# Study questions: changing a nanobody against a Devosia YARHG protein

The target is a YARHG domain-containing protein from the bacterium Devosia.

Target sequence: MLRGFVLTLALLAGTGAAMANCYEGLGCDDSAYFSKPQLRQLSCQSLWEVRNMIYQQNGYCFQSDRARKVFSNAGCWINDQGAVKLNVYERKNVATIAEVEKSRGCN

Starting nanobody, numbered straight along the chain rather than by an antibody scheme: QVQLVESGGGLVQAEGSLRLSCLVSGDTSLIIYMGWYRQAPGKQREFVARILFNGDTTYADSVRGRFTISKDNSKKTLYLQMGSLQPEDTAVYYCRLLAPEDYWGQGTQVTVSS

Predicted structure:
């Protein structure tokens, strides 16, 4: 009985924790589709940061001065934004946030 | 009306510790994250740490392992526990709340002497 518990714990210790960004009212960026009405309540700065946090959690190394003032490149490994792998939720959320940014005239 | 008030700054010797506090007042909703930034004399303000609504944390590489961000929702307070402080940690530390709007505190001075 005790031997089975030890094996189970060892297998679980080999998995990393989920690194999703989760927001009140929006949900988690890698497992929920963000709603346009809620995104429209955010400032241009908040929209820009939420969109870029998707790239940060997926290993993107920020290149612009603006992004490097806000985001840490600690532990990043991908220099080409186009090479960053996003799941279906993350791809849709990036597109939706960008659409809201454009419709609001965000820089 | 949202306000952020930092406290806990001061003078400390190298290898010392400080705990910064940030009291949040006013109605808040749709919080993206809370965080700490710092600005040393003659330098640009830089990211230190943030904590998301779900409790997930992110740190600048220069402070990882030495600083710990935390929050107490019942007291509406954000904390930064700073350990193993070095002279290069000398800066004004700012509390930030990113919600629908972007809020900043007034800053608290941290000075680390050798």
């Amino acid at each position: 009985m005790l031997r089975g518990f030890v094996l189970t714990l060892a297998l679980l210790a080999g998995t990393g924790a989920a690194m999703a960004n989760c927001y009140e009212g929006l949900g988690c960026d890698d497992s929920a589709y963000f709603s346009k009405p809620q995104l429209r309540q955010l400032s241009c700065q908040s929209l820009w940061e939420v969109r870029n946090m998707i790239y940060q959690q997926n290993g993107y190394c920020f290149q612009s001065d603006r992004a490097r003032k806000v985001f840490s490149n600690a532990g990043c490994w991908i220099n080409d934004q186009g090479a960053v792998k996003l799941n279906v939720y993350e791809r849709k959320n990036v597109a939706t946030i960008a659409e809201v940014e454009k419709s609001r005239g965000c820089n | 009306q949202v306000q952020l008030v930092e406290s806990g700054g001061g003078l400390v010797q190298a290898e010392g510790s400080l705990r910064l506090s940030c009291l949040v007042s006013g109605d808040t909703s749709l919080i993206i994250y809370m965080g700490w930034y710092r600005q040393a004399p003659g330098k640009q303000r830089e990211f230190v740490a943030r904590i998301l609504f779900n409790g997930d944390t992110t740190y600048a590489d220069s402070v990882r392992g030495r600083f710990t961000i935390s929050k107490d929702n019942s007291k509406k307070t954000l904390y930064l526990q700073m350990g193993s402080l070095q002279p290069e940690d000398t800066a004004v530390y700012y509390c930030r709340l990113l919600a629908p709007e972007d809020y900043w505190g007034q800053g608290t001075q941290v000075t680390v002497s050798s």

All structures here are modelled, and every verdict on binding is a prediction drawn from a modelled interface, not a laboratory measurement.

1. The parent is always the best design so far, which at this point is the starting nanobody. What happens to it with L98→N, in the third binding loop, CDR3? Predicted binding is much weaker, so the parent stays. The parent's L98 packs against S46 and E49 of the target. For N98 the model finds no placement it can trust, so there are no new contacts to read. A likely reason is polarity: asparagine gives up leucine's hydrophobic surface.

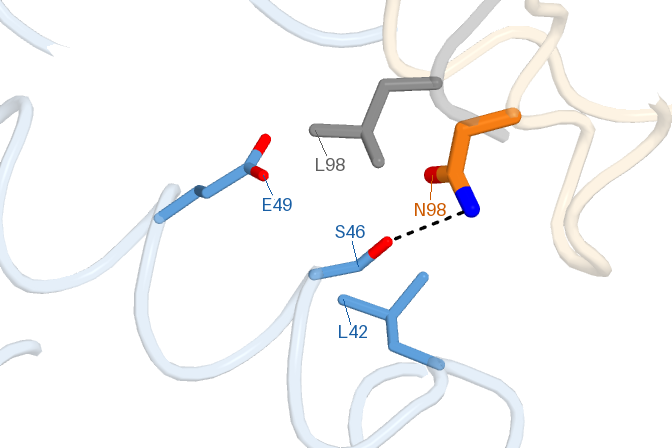
Close-up of L98→N, with the old side chain in gray, the new one in orange and the target's L42, S46 and E49 in blue. Only one of the repeated predictions is pictured each time, with dashes for its possible hydrogen bonds; the text goes by what most predictions agree on, which may be fewer bonds.

2. How does the same parent fare with L98→S? This mutant, too, is expected to be a far weaker binder, and the parent is kept. Again the contacts of L98 with the target's S46 and E49 are at stake, and again the model offers no reliable position for the new residue. Serine is both smaller and more polar than leucine, so it probably cannot fill the same space or offer the same hydrophobic surface.

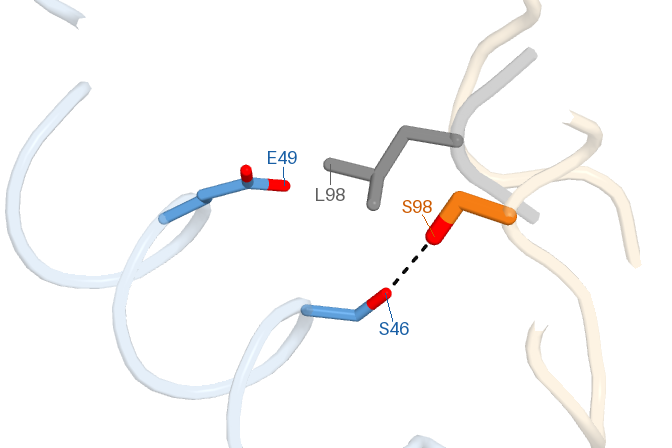
Close-up of L98→S beside the target's S46 and E49.

3. What does I31→Y do in CDR1, the first binding loop? It makes predicted binding weaker, and the parent is unchanged. Both I31 and Y31 only graze the target's E24, so the larger aromatic side chain finds no real new partner. The one recorded loss is far away in CDR3, where the binder's P100 drops one of its two backbone hydrogen bonds to S43. The contacts do not show how a change at position 31 would cause that.

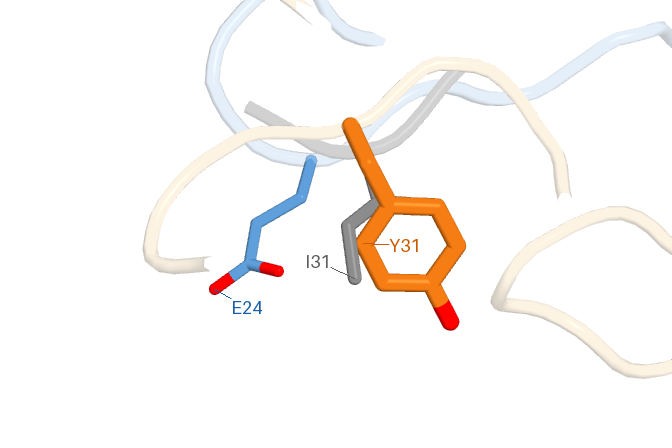
Close-up of I31→Y beside the target's E24.

4. Can four changes be made at once, D56→E/T58→I in CDR2 and L98→I/D102→T in CDR3? The mutant is expected to be a much weaker binder and is not carried forward. In the parent, L98 has the firmest contacts of the four, against the target's S46 and E49. D56 lies loosely near A18 and A20, T58 near Q56 and D102 near Q45. None of the new residues gets a dependable placement. The changes came together, so the blame cannot be assigned, even though isoleucine keeps position 98 hydrophobic.

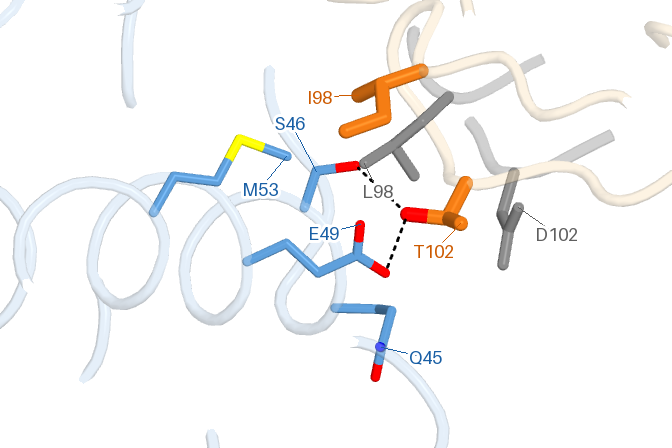
Close-up of L98→I and D102→T, with the target's Q45, S46, E49 and M53.

5. What if I32 in CDR1 becomes much larger, as I32→W? Predicted binding is far weaker, and the parent stands. I32 packs against three target residues, Y23, L42 and V50, a largely hydrophobic setting. Tryptophan is hydrophobic too, but the model cannot place it with confidence. Size is the plausible problem: the space that holds isoleucine may be too small for a double-ring side chain.

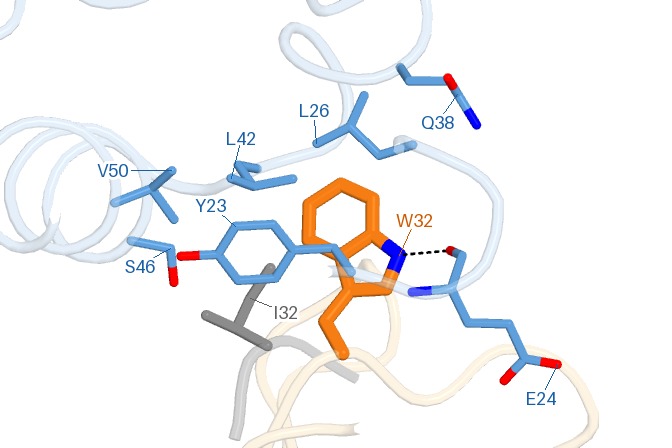
Close-up of I32→W, with the target's Y23, E24, L26, Q38, L42, S46 and V50.

6. Next comes T28→V/T58→I/R96→Y/P100→A, spread over all three loops. What is the result? Predicted binding is stronger, and this mutant becomes the parent. R96 had a salt bridge with the target's E49, and Y96 makes a hydrogen bond to it instead. A100 keeps a backbone-to-backbone hydrogen bond with S43, though P100's second bond there is gone. Position 28 has no steady contact before or after, and position 58 still only brushes Q56. Elsewhere, D102 now packs on Q45, while R50 loses its hydrogen bond to Q56. This mixed ledger does not explain the gain, and no single change can claim it.

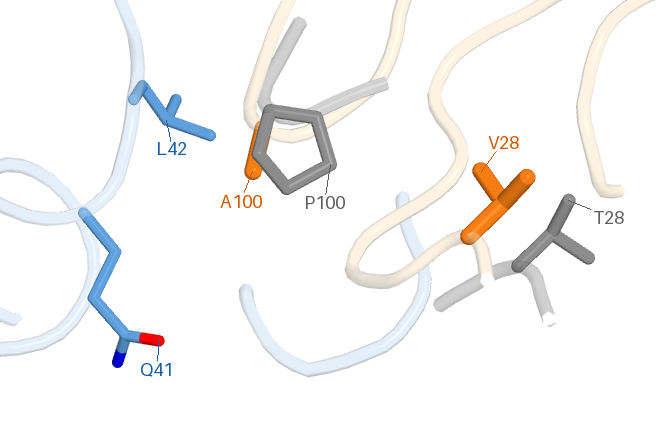
Close-up of P100→A and T28→V, with the target's Q41 and L42.

7. How does the new parent take I31→Y/Y33→I in CDR1, R50→V in CDR2 and D102→T in CDR3? The mutant is expected to be a far weaker binder, so the parent remains. Much is put at risk: Y33 hydrogen-bonds to the target's E49 and packs on E49 and M53, R50's side chain bonds to the backbone of V70, and D102 packs on Q45. No new residue is placed reliably. Isoleucine and valine cannot make side-chain hydrogen bonds, which may contribute, but the four effects cannot be separated.

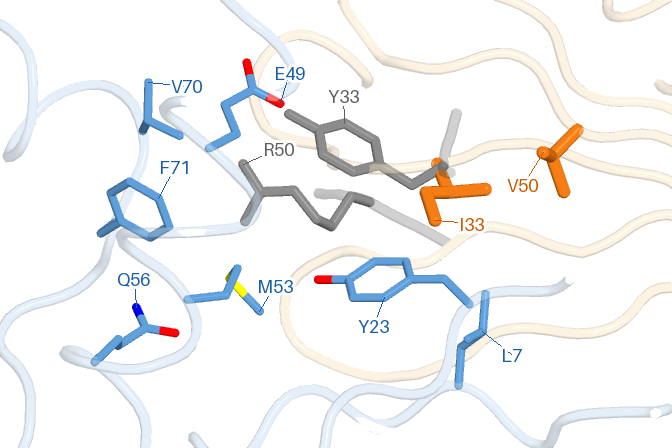
Close-up of Y33→I and R50→V, with the target's L7, Y23, E49, M53, Q56, V70 and F71.

8. Taken alone, what does R50→Y do? It leaves predicted binding much weaker, and the parent is retained. Here the model does show contacts. Y50 packs on the target's M53 and hydrogen-bonds to Q56, but the bond from R50 to the backbone of V70 is lost. The binder's L30 gains a backbone hydrogen bond to E24, while F47 loses its backbone pairing with K69. Such an even trade does not account for so large a drop. Tyrosine's rigid, bulky ring may simply fit poorly here.

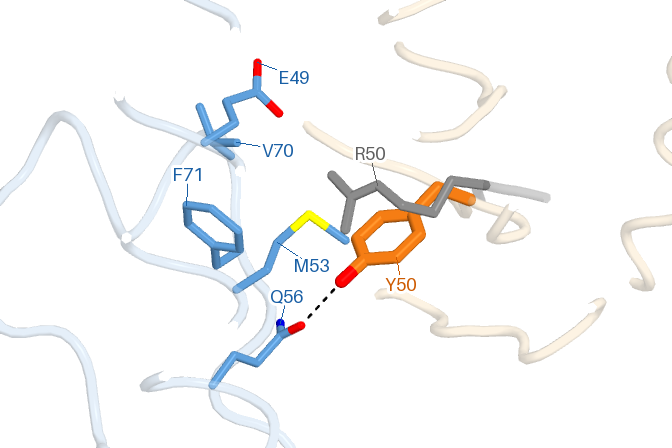
Close-up of R50→Y, with the target's E49, M53, Q56, V70 and F71.

9. What follows from N54→T in CDR2 combined with L98→F/A100→S/E101→R in CDR3? A far weaker binder is expected, and the parent holds its place. The parent's L98 packs on the target's S46 and E49, and A100 pairs with S43 through its backbone. N54 and E101 make only loose contacts. All four new residues lack a trustworthy position. Phenylalanine is hydrophobic but larger than leucine, so size could matter at 98, though the other three changes are equally open to suspicion.

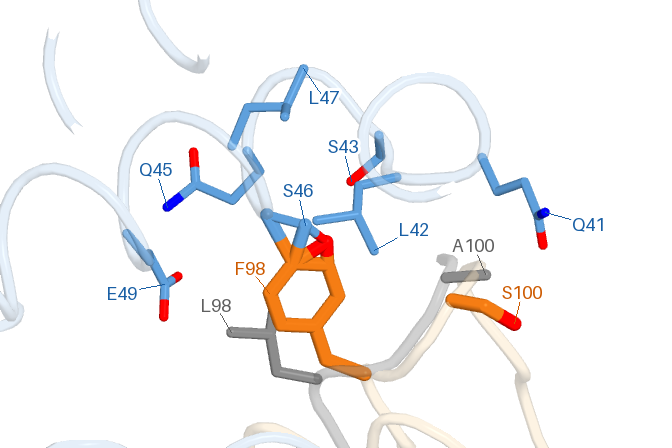
Close-up of L98→F and A100→S, with the target's Q41, L42, S43, Q45, S46, L47 and E49.

10. I58 in CDR2 arrived with the group of four in question 6. What if it goes back, as I58→T? Predicted binding is stronger, and the mutant becomes the new parent, with V28, Y96 and A100 still in place. I58 only brushed the target's Q56, and T58 has no steady contact at all. So a contact is lost while the prediction improves. Perhaps a polar side chain is better suited to a spot where a hydrophobic one finds so little to pack against.

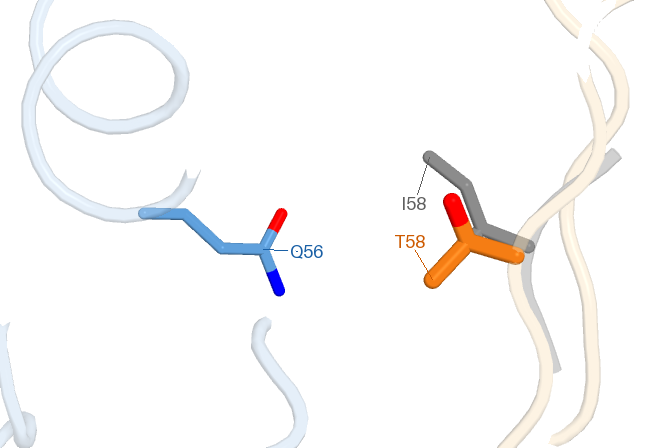
Close-up of I58→T beside the target's Q56.

11. What does a negative charge do in CDR1, as Y33→E? The mutant is expected to be a weaker binder, and the parent is kept. Y33 hydrogen-bonds to the target's E49 and packs on E49 and M53. E33 instead brings a like charge close to E49, and repulsion is the likely reason for the loss. The whole pose shifts. I32, R50 and L52 pick up contacts with E49, K69 and F71, but L30 leaves Q41, I32 leaves L42, and I31 loses its backbone hydrogen bond to E24.

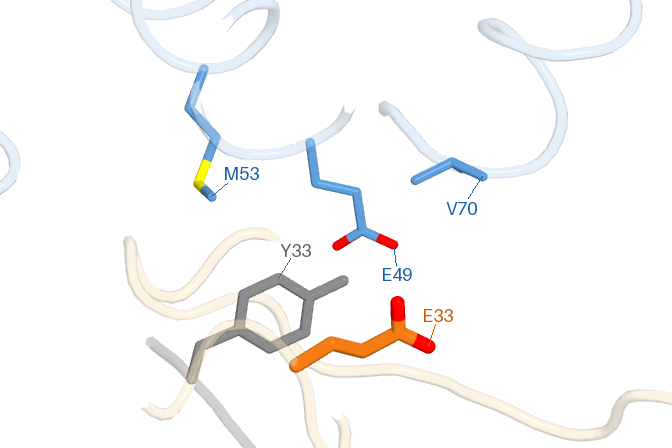
Close-up of Y33→E, with the target's E49, M53 and V70.

12. Can four hydrophobic or aromatic residues be swapped for similar ones, L30→F/I31→V/Y33→F in CDR1 and F53→I in CDR2? Predicted binding is far weaker, and the parent is unchanged. In the parent, L30 and I31 both make backbone hydrogen bonds to the target's E24, L30 also packs on Q41 and L42, and F53 packs on E24. Y33 bonds to E49, which phenylalanine, having no hydroxyl, cannot do. That may be part of the trouble, but no new residue is placed confidently and the changes cannot be told apart.

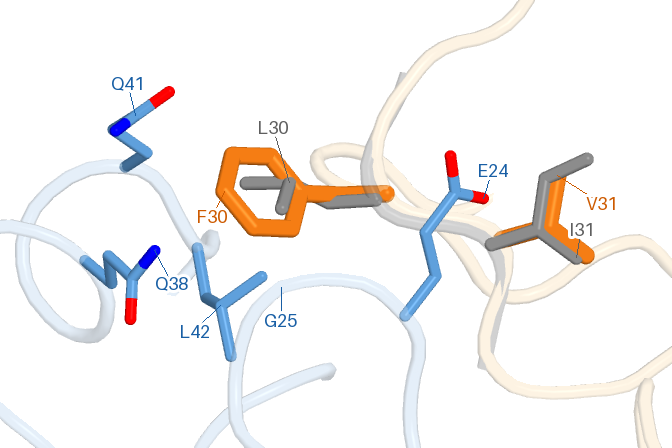
Close-up of L30→F and I31→V, with the target's E24, G25, Q38, Q41 and L42.

13. Does it matter if Y59, at the end of CDR2, shrinks through Y59→S? Hardly: predicted binding is about the same, and the parent stays. Y59 only skims the target's S72, and S59 has no steady contact. A side chain that contributes so little can probably be cut back at little cost.

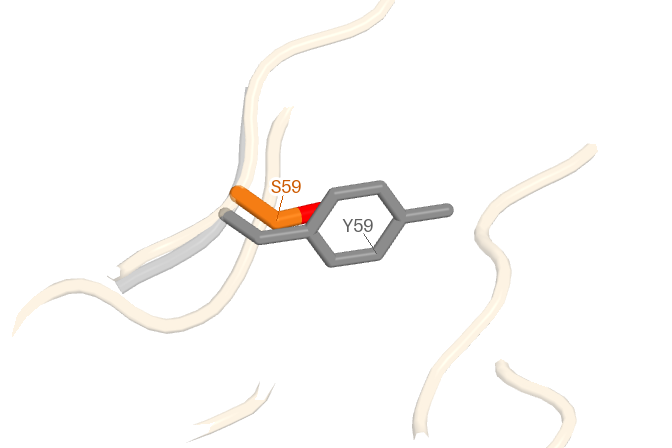
Close-up of Y59→S, where no target residue is close enough to be drawn.

14. The target's E24 is negatively charged. Does a positive partner in CDR2, F53→R, help? The mutant is expected to be a weaker binder, so the parent remains. R53 does form a salt bridge with E24 and still packs on it, as F53 did. However, the neighbouring I31 loses its backbone hydrogen bond to the same residue. The new charge pair seemingly does not repay what goes with the aromatic ring and that bond.

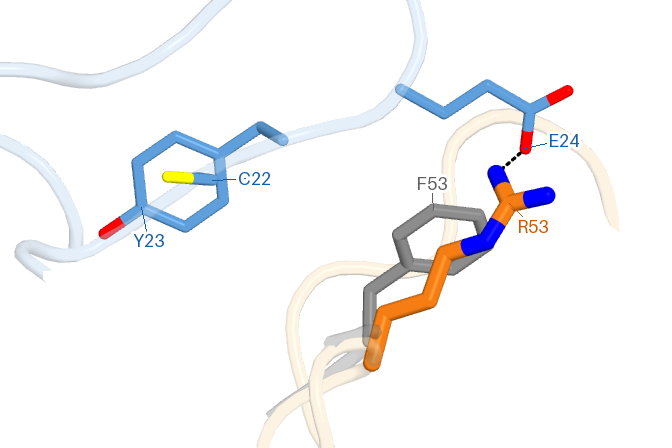
Close-up of F53→R, with the target's C22, Y23 and E24.

15. What about a positive charge in CDR1 instead, with L30→R? Predicted binding is weaker here as well, and the parent is retained. L30 has a backbone hydrogen bond to the target's E24 and packs on Q41 and L42. The side chain of R30 bonds to the backbone of E24 and to Q41, but the packing on L42 disappears, as does I31's bond to E24. Arginine's polar contacts probably do not replace leucine's hydrophobic ones.

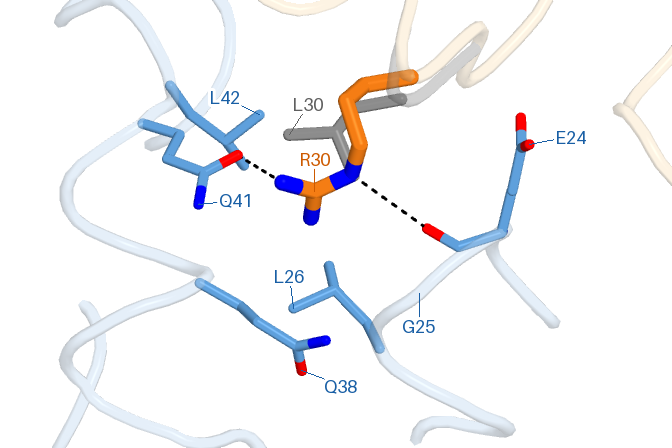
Close-up of L30→R, with the target's E24, G25, L26, Q38, Q41 and L42.

16. The parent has changed since question 1. Does L98→N now turn out differently? No: the mutant is still expected to be a much weaker binder, and the parent stands. This time the model places N98, which hydrogen-bonds to the target's S46 and E49 and packs on S46. Q44 and R50 even gain contacts, with K69, M53 and Q56. More polar contacts therefore come with a far poorer prediction, which suggests that hydrophobic surface counts for more at this position.

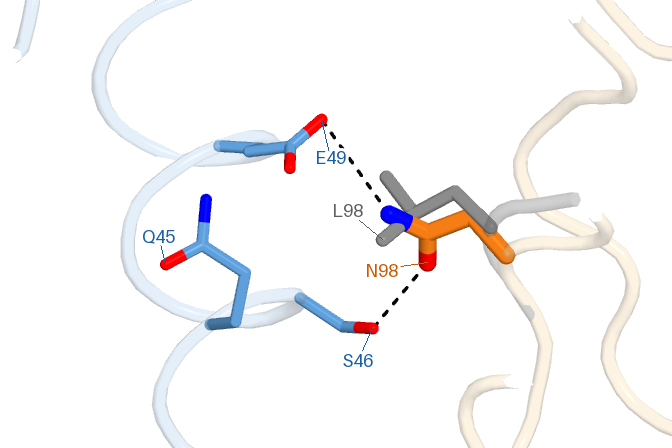
Close-up of L98→N in the later parent, with the target's Q45, S46 and E49.

17. Arginine is long and charged. What if it becomes short and neutral, as R50→N? Predicted binding is about the same, and the parent is not replaced. N50 has no steady contact, so the bond to the backbone of V70 is gone, and F47 again loses its backbone pairing with K69. In compensation, Y37 packs on V70 and bonds to its backbone. R50→Y lost the same two bonds and fared far worse, so their loss alone cannot explain that result. Tyrosine's bulk remains the likelier cause.

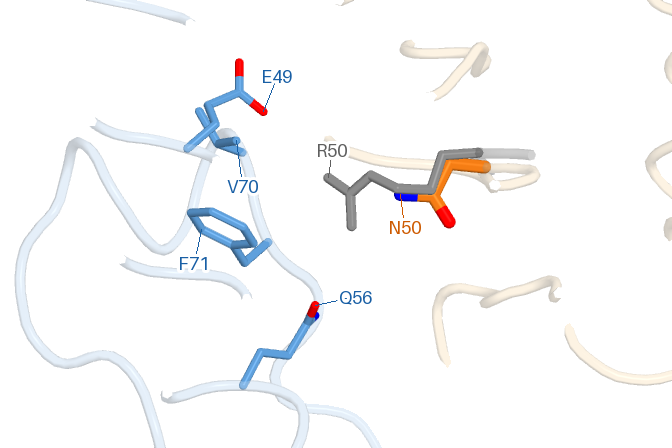
Close-up of R50→N, with the target's E49, Q56, V70 and F71.

18. Finally, what does D56→G do in CDR2? Predicted binding is far stronger, and this mutant becomes the parent. D56 only grazes the target's M19 and A20, and G56 only grazes M19, so the direct contacts explain nothing. The gains lie elsewhere: I31 now pairs with E24 backbone to backbone and packs on it, and F53 adds packing on Y23. Removing a charged side chain that did little may let the neighbouring loops settle more closely, though this is only an inference.

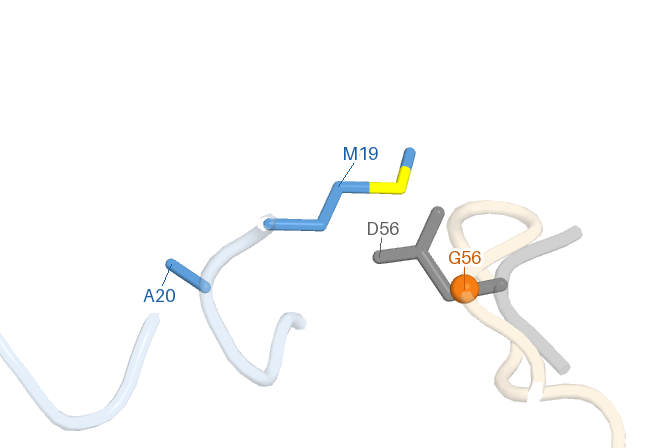
Close-up of D56→G, with the target's M19 and A20.

The last mutant is the best design overall, and it is expected to be a far stronger binder than the starting nanobody. It differs from the start by T28→V/D56→G/R96→Y/P100→A.

Final nanobody: QVQLVESGGGLVQAEGSLRLSCLVSGDVSLIIYMGWYRQAPGKQREFVARILFNGGTTYADSVRGRFTISKDNSKKTLYLQMGSLQPEDTAVYYCYLLAAEDYWGQGTQVTVSS

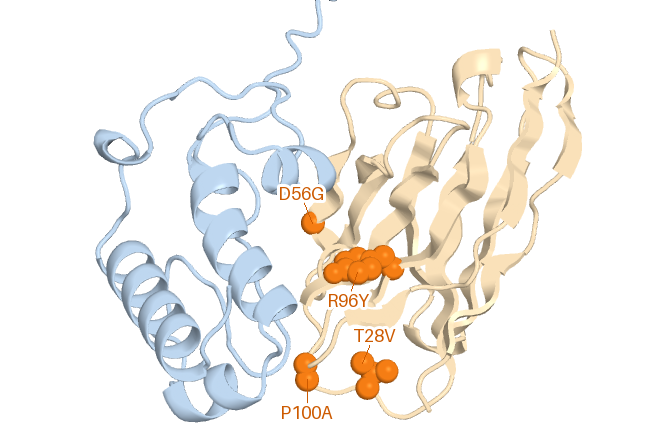
The whole final complex, with the target in pale blue, the binder in pale orange and the side chains that differ from the start as orange spheres.

What does this target want from a binder? The predictions favor a hydrophobic core with a few well-placed polar contacts. At 98, facing the target's S46 and E49, they favor leucine: asparagine and serine each fare far worse alone, while isoleucine and phenylalanine appear only in failed groups, so their own effect is uncertain. At 32, beside Y23, L42 and V50, a mid-sized hydrophobic side chain suits and tryptophan does not. At 33, tyrosine can both pack and hydrogen-bond near E49 and M53, whereas a negative charge there is unfavorable.

Around E24, the predictions favor L30, I31 and F53. Arginine at 30 or 53 weakens predicted binding despite E24's negative charge, and so did tyrosine at 31 in the starting design. Position 50 accepts arginine or asparagine, but not tyrosine. Y96 and A100 belong to the best design, at E49 and S43, but they arrived together with other changes, so their separate worth is unknown.

At the edges, less can be more: glycine is favored at 56, threonine over isoleucine at 58, and serine is tolerated at 59. The things to avoid are polar replacements at 98, excess bulk at 32 and 50, negative charge next to E49, and the assumption that a new salt bridge or hydrogen bond must improve binding.